# Mutating a nanobody against a Lactobacillus mucin-binding domain

The target is a mucin binding domain-containing protein from Lactobacillus helveticus, possibly just one domain of it. The site spans β-strands and neighboring loops, mixing hydrophobic side chains with polar ones.

Target sequence: MAETSENPETETQEAVINFIDLDQNGKQLTSSGVLRGMPGESINDLYSSEIPLKVIKKAGYKVVFNNFDIPGVTQRFSNNKVMIQIFTIGLSKKDSTEGNN

Starting nanobody: QVQLQESGGGLVQAGGSLRLSCAASGSISSIDLMTWYRQAPGKQREWVATMLGDDRKYYASSVEGRFTLSRDNAKNTVYLQMNSLKPEDTAVYYCNLQRGTDQYWGQGTQVTVSS

Predicted starting complex, target first:
Amino acid sequence: MAETSENPETETQEAVINFIDLDQNGKQLTSSGVLRGMPGESINDLYSSEIPLKVIKKAGYKVVFNNFDIPGVTQRFSNNKVMIQIFTIGLSKKDSTEGNN
Amino acid sequence: QVQLQESGGGLVQAGGSLRLSCAASGSISSIDLMTWYRQAPGKQREWVATMLGDDRKYYASSVEGRFTLSRDNAKNTVYLQMNSLKPEDTAVYYCNLQRGTDQYWGQGTQVTVSS
């Protein structure tokens, strides 16, 4: 019986959600780490940005843009295994940043 | 119904310049943000630059000072001027447009910088 090898039969795809500090030219604040799922599977259902964002907002950051949590849009793992998918959430502590940008 | 079309990629020697365009079909008179990403072979896709609807612009540290965002509202087009290109800028460049609940992706344009 040679099929005892832990044969992960699946070809998973990988994705990462990055949280970047726009005040420091995109320096990474944190990330989801590598998420893995089947092609076509919803990344939004697998990972929630709510908890990290709550913590980051309590630290005084505002969300400037969010390419992951888009109302009415489901981000899905790619149907080809080429590259890690990256989604970015941009954050800044400065509400009125026109003076500092 | 809105489609994005990137253009302006190509092969260029190090130190050269290219201007990428991201043109939207249909009306995008009030966009919330426009973002460029890039992905090199064997590497993670990385954030390059973002322009907000009020024209605030943010750049990754790897490109700040060399890349400049601009736009032409009459043509619904955003530009990425890339100067002083380096081999590490070689990648497929993707644009993403977000307006309210809508998000649009382009198909990418290849930029290759040879030394």

All structures and binding outcomes here come from a structure prediction model, not from experiment. Nanobody numbering is sequential rather than Kabat or IMGT.

The starting nanobody leans heavily on its framework: Trp47 covers target Ile20, Leu22 and Gly26, and Tyr37 hydrogen-bonds to target Asn67. Each mutant is compared with the parent sequence, the best design up to that point.

## 1. Arg56 to Tyr

Changing Arg56 to Tyr in CDR2 is predicted to weaken binding. The arginine hydrogen-bonds to target Thr97, whereas the mutant has no reliable placement. A rigid ring may be a poor substitute for a flexible, charged side chain beside this polar loop.

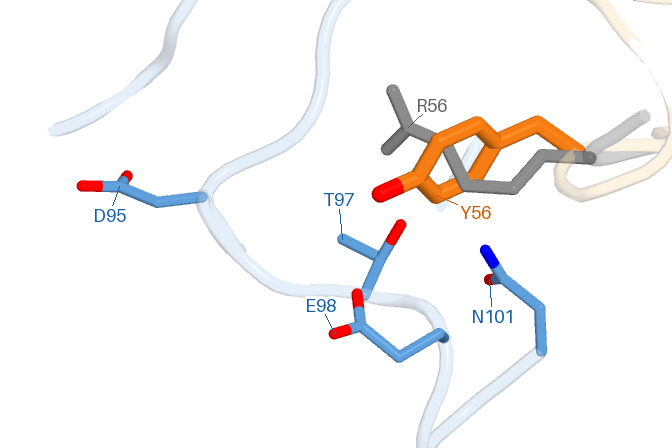
Arg56 to Tyr, overlaid on the parent pose near target Asp95, Thr97 and Glu98, with the old side chain gray, the new one orange and target residues blue. Only one of the repeated predictions is pictured each time, with dashes for its possible hydrogen bonds; the text counts only contacts that most of the models share.

## 2. Tyr58 to Gln and Tyr59 to Met

With both CDR2 tyrosines replaced, predicted binding is weaker. Tyr58 rests against target Leu22, while Tyr59 only grazes target Asn25. The mutant's pose is uncertain, and either mutation could be responsible.

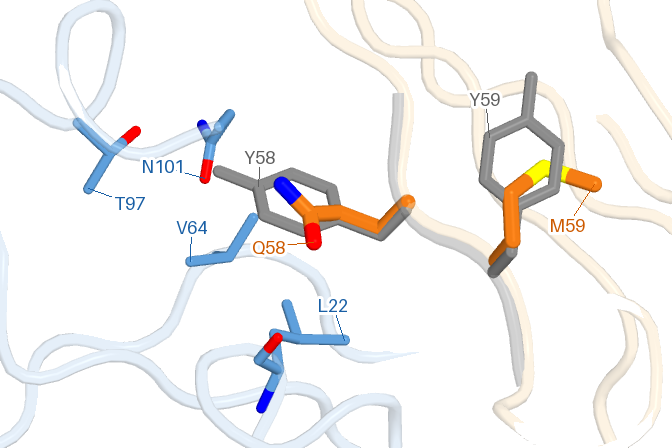
Tyr58 to Gln and Tyr59 to Met, overlaid on the parent pose near target Leu22 and Val64.

## 3. Tyr58 to Asn

On its own, Tyr58 to Asn is predicted to be deleterious. The model no longer settles on a complex, plausibly because a short amide cannot cover target Leu22 as the ring does.

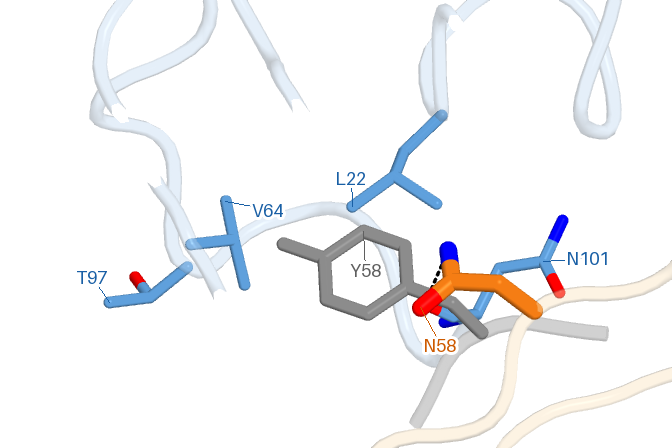
Tyr58 to Asn, with target Leu22 and Val64.

## 4. Tyr59 to His and Thr101 to Met

Pairing these CDR2 and CDR3 mutations is predicted to impair binding. Tyr59 brushes target Asn25, and Thr101 skims target Ile70, Pro71 and Val73. Such light contacts do not explain why the mutant fails to dock convincingly.

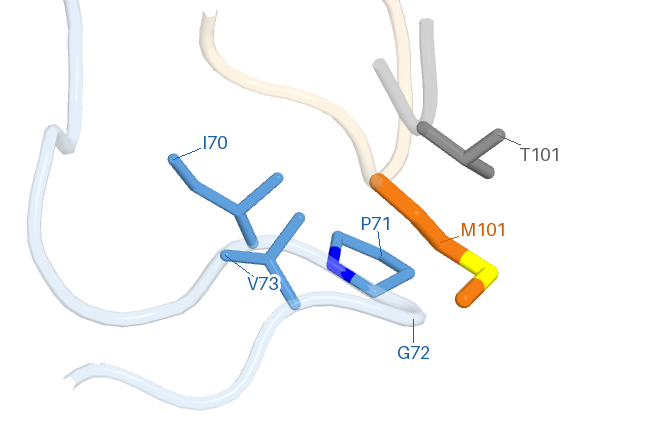
Thr101 to Met, overlaid on the parent pose beside target Ile70, Pro71 and Val73.

## 5. Thr50 to Tyr and Arg56 to Lys

Predicted binding is weaker with these two CDR2 mutations, and no dependable pose emerges. Thr50 sits against target Phe65, where tyrosine may be too bulky. Lysine keeps the charge of Arg56 but might not reproduce its bond to target Thr97. The effects cannot be separated.

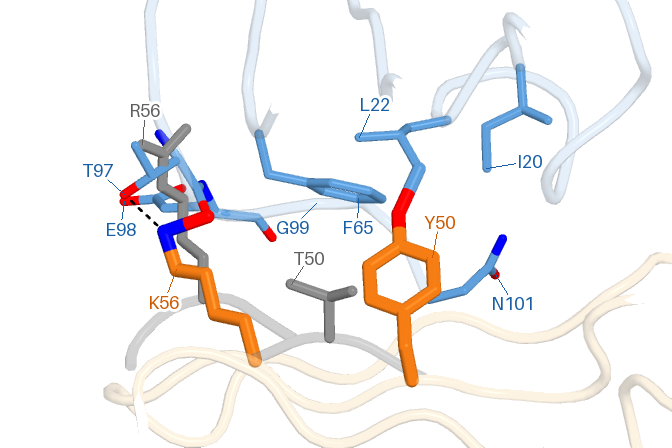
Thr50 to Tyr and Arg56 to Lys, with target Ile20, Leu22, Phe65 and Thr97.

## 6. Arg56 to Ala

Trimming Arg56 to Ala is predicted to weaken binding. Alanine cannot make the side-chain hydrogen bond to target Thr97, and the placement becomes doubtful. Since a small residue also fares poorly, bulk alone is unlikely to explain the tyrosine result.

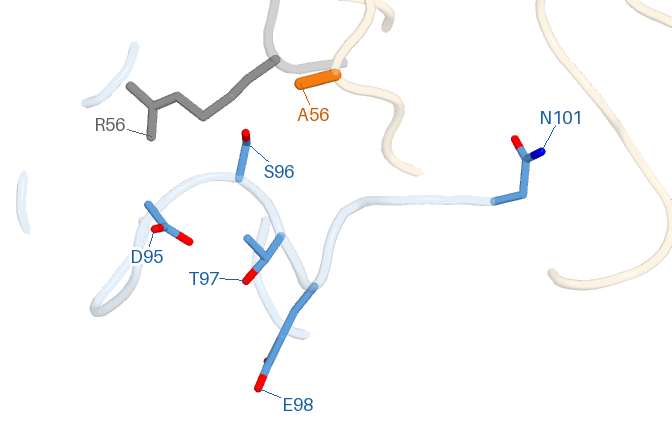
Arg56 to Ala, with target Asp95, Ser96, Thr97 and Glu98.

## 7. Thr35 to Asp

Thr35 to Asp, assigned here to CDR1, is predicted to be deleterious. The threonine has no consistent target contact, so no lost interaction accounts for the unresolved pose. Burying a carboxylate near the interface is one possible cost.

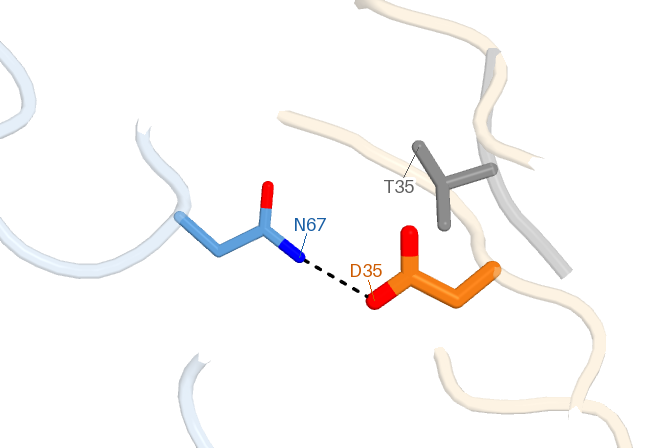
Thr35 to Asp, with target Asn67.

## 8. Leu33 to Pro and Asp54 to Glu

Together, these mutations are predicted to impair binding, leaving the complex poorly defined. Leu33 in CDR1 lies against target Phe65, while Asp54 in CDR2 makes no lasting contact. Proline could reduce that packing or distort the backbone, though its effect is not isolated.

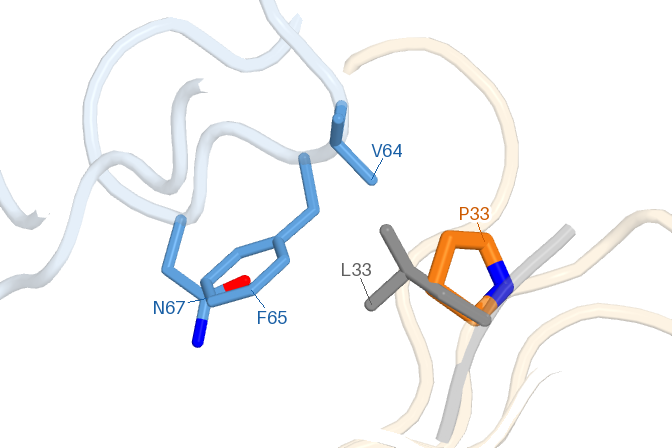
Leu33 to Pro, overlaid on the parent pose near target Val64, Phe65 and Asn67.

## 9. Leu33 to Arg

When Leu33 becomes Arg, predicted binding is weaker. Leucine's contact with target Phe65 gives way to an uncertain pose, suggesting that this spot prefers a hydrophobic side chain to a charged one.

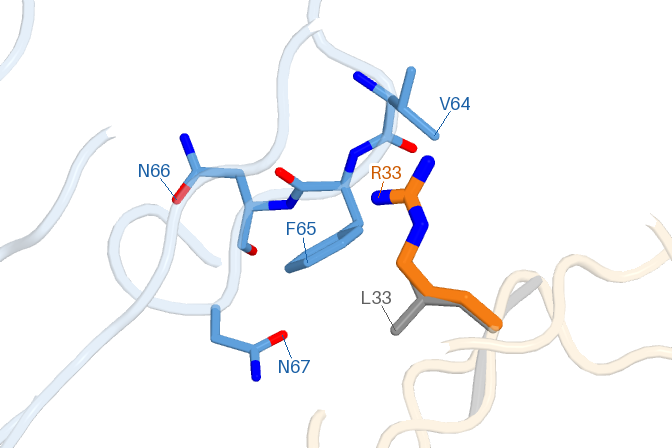
Leu33 to Arg, with target Val64, Phe65, Asn66 and Asn67.

## 10. Leu33 to Ile and Asn96 to Tyr

This pair of mutations is predicted to improve binding. Ile33 keeps the contact with target Phe65. At the base of CDR3, where Asn96 hardly reaches target Asn67, Tyr96 now lies against it, and the backbone of binder Tyr59 gains a hydrogen bond to target Asn25. A ring offers an amide a broad packing surface, but neither mutation can be credited alone. Both enter the parent sequence.

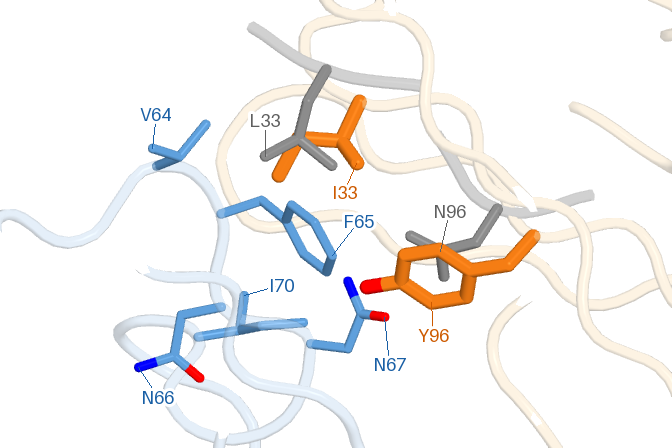
Leu33 to Ile and Asn96 to Tyr, with target Phe65, Asn66, Asn67 and Ile70.

## 11. Arg56 to Pro and Thr101 to Ile

Predicted binding is far weaker for this double mutant, which has no credible pose. In the new parent sequence, Arg56 lacks a stable target contact and Thr101 rests on target Pro71. Proline might strain CDR2, or isoleucine might crowd the target loop.

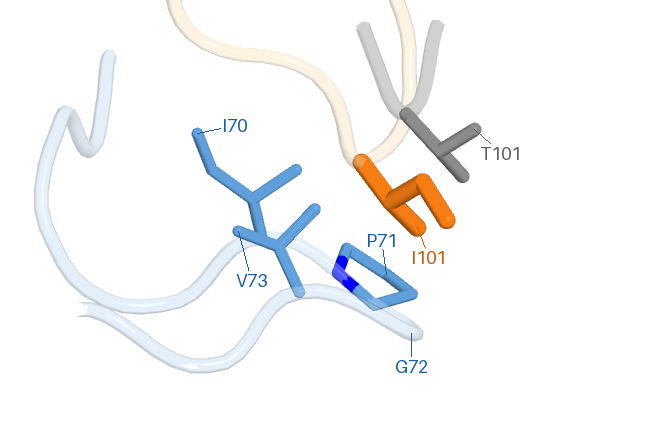
Thr101 to Ile, overlaid on the parent pose beside target Ile70, Pro71 and Val73.

## 12. Arg56 to Asn

Arg56 to Asn is predicted to impair binding severely. The pose becomes unreliable even though the arginine has no persistent partner here, so contacts do not explain the result. Its positive charge may matter near the target's acidic residues.

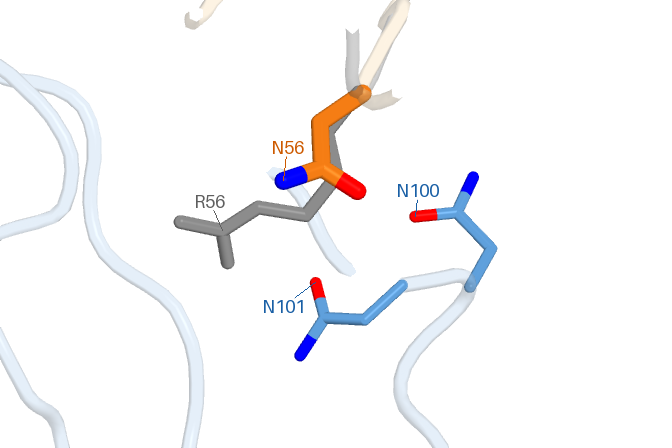
Arg56 to Asn, overlaid on the parent pose near target Asn100 and Asn101.

## 13. Ile33 to Phe

Changing Ile33 to Phe is predicted to strengthen binding greatly. Isoleucine contacts only target Phe65, while phenylalanine extends across Phe65, Asn66 and Asn67. The larger, flat side chain probably covers this stretch more fully while staying hydrophobic. Binder Tyr94 loses its contact with target Met83, evidently a tolerable cost. Phe33 joins the parent sequence.

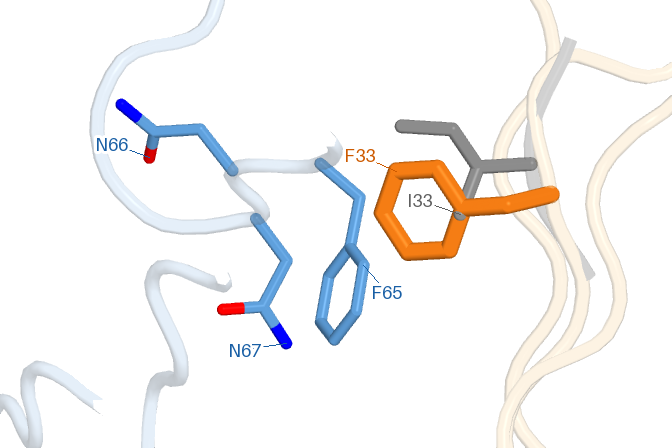
Ile33 to Phe, with target Phe65, Asn66 and Asn67.

## 14. Tyr58 to Phe and Gln103 to Leu

This combination is predicted to be strongly deleterious. Tyr58 now contacts target Leu22 and Val64 and hydrogen-bonds to target Asp95. Gln103 in CDR3 lies against target Ile70 and hydrogen-bonds to target Gln75. Both mutations remove a polar group, and either loss could underlie the ill-defined pose.

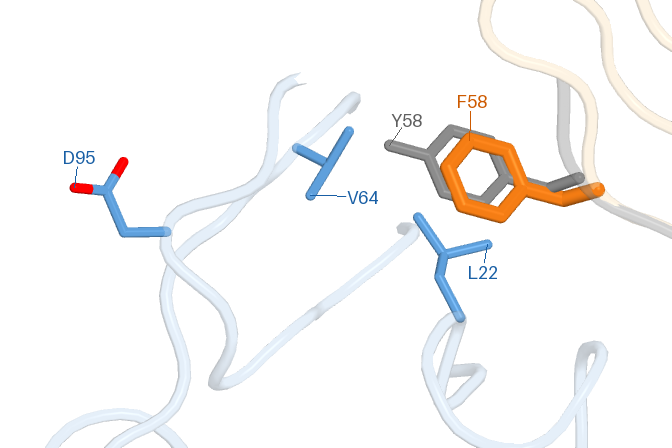
Tyr58 to Phe, with target Leu22, Val64 and Asp95.

## 15. Tyr58 to Lys

With Tyr58 changed to Lys, predicted binding is much weaker. Lysine could in principle pair with target Asp95, yet no convincing complex forms. As with asparagine, the likely deficit is a ring to cover target Leu22 and its surroundings.

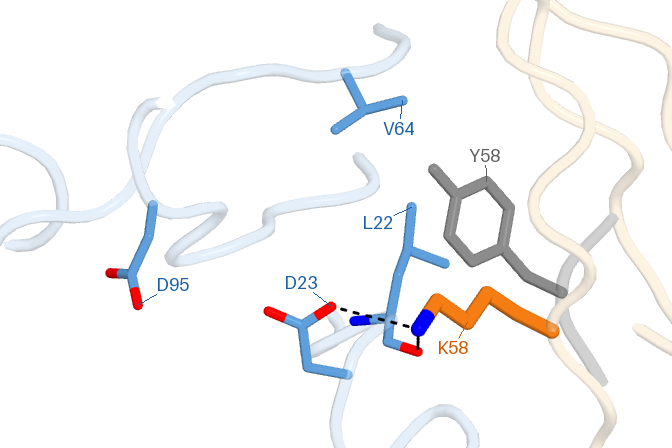
Tyr58 to Lys, with target Leu22, Asp23, Val64 and Asp95.

## 16. Phe33 to Leu and Thr101 to Leu

These mutations are predicted to weaken binding sharply, and the placement is again uncertain. Phe33 spans target Phe65 to Asn67, while Thr101 only skims the loop around target Pro71. Losing the ring is a plausible cause given mutant 13, but Leu101 may contribute.

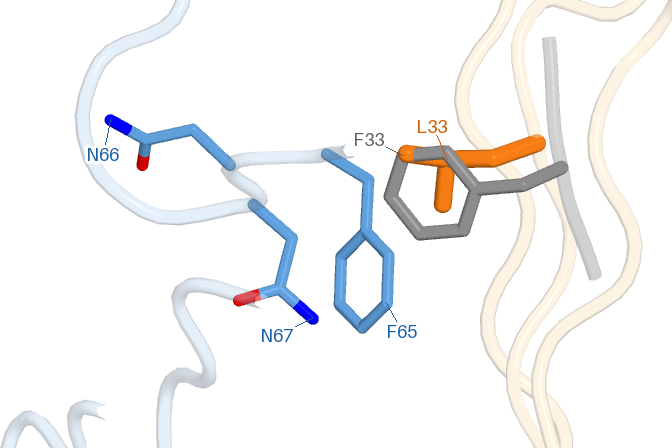
Phe33 to Leu, with target Phe65, Asn66 and Asn67.

## What the predictions favor

The best design is mutant 13, which differs from the start by Leu33 to Phe and Asn96 to Tyr. Its predicted binding is far stronger than the starting nanobody's, and its interface is modelled with confidence.

Final nanobody: QVQLQESGGGLVQAGGSLRLSCAASGSISSIDFMTWYRQAPGKQREWVATMLGDDRKYYASSVEGRFTLSRDNAKNTVYLQMNSLKPEDTAVYYCYLQRGTDQYWGQGTQVTVSS

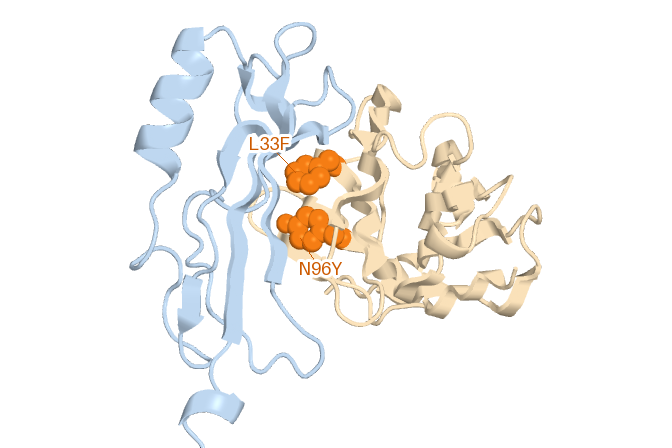
The final complex, with the target pale blue, the binder pale orange and side chains that differ from the start as orange spheres.

The predictions favor aromatic cover over target Phe65 to Asn67. Phenylalanine at binder position 33 has the clearest support, and Tyr96 adds packing on Asn67, though it was never tested alone. Position 58 favors tyrosine, whose ring meets target Leu22 and Val64 and which hydrogen-bonds to Asp95. Position 56 favors arginine, which in the final model bonds to the backbone of target Ser96.

Several unmutated residues carry the rest of the modelled interface. Binder Trp47, Thr50 and Leu52 surround target Phe65, and Tyr37 hydrogen-bonds to target Asn67 and Thr88. Binder Gln39, Gln44 and Arg45 lie against target Met83, Ile84 and Ile86, respectively. Target Asn25 takes hydrogen bonds from binder Glu64 and the backbone at 59 and 61, while binder Gln98 and Gln103 combine packing on target Ile70 with hydrogen bonds nearby.

The predictions argue against arginine at 33, aspartate at 35, replacing Arg56, and giving up the ring at 58. Larger hydrophobic residues at 101 appear only in double mutants with weaker predicted binding, so they warrant caution, although their own effect is unknown.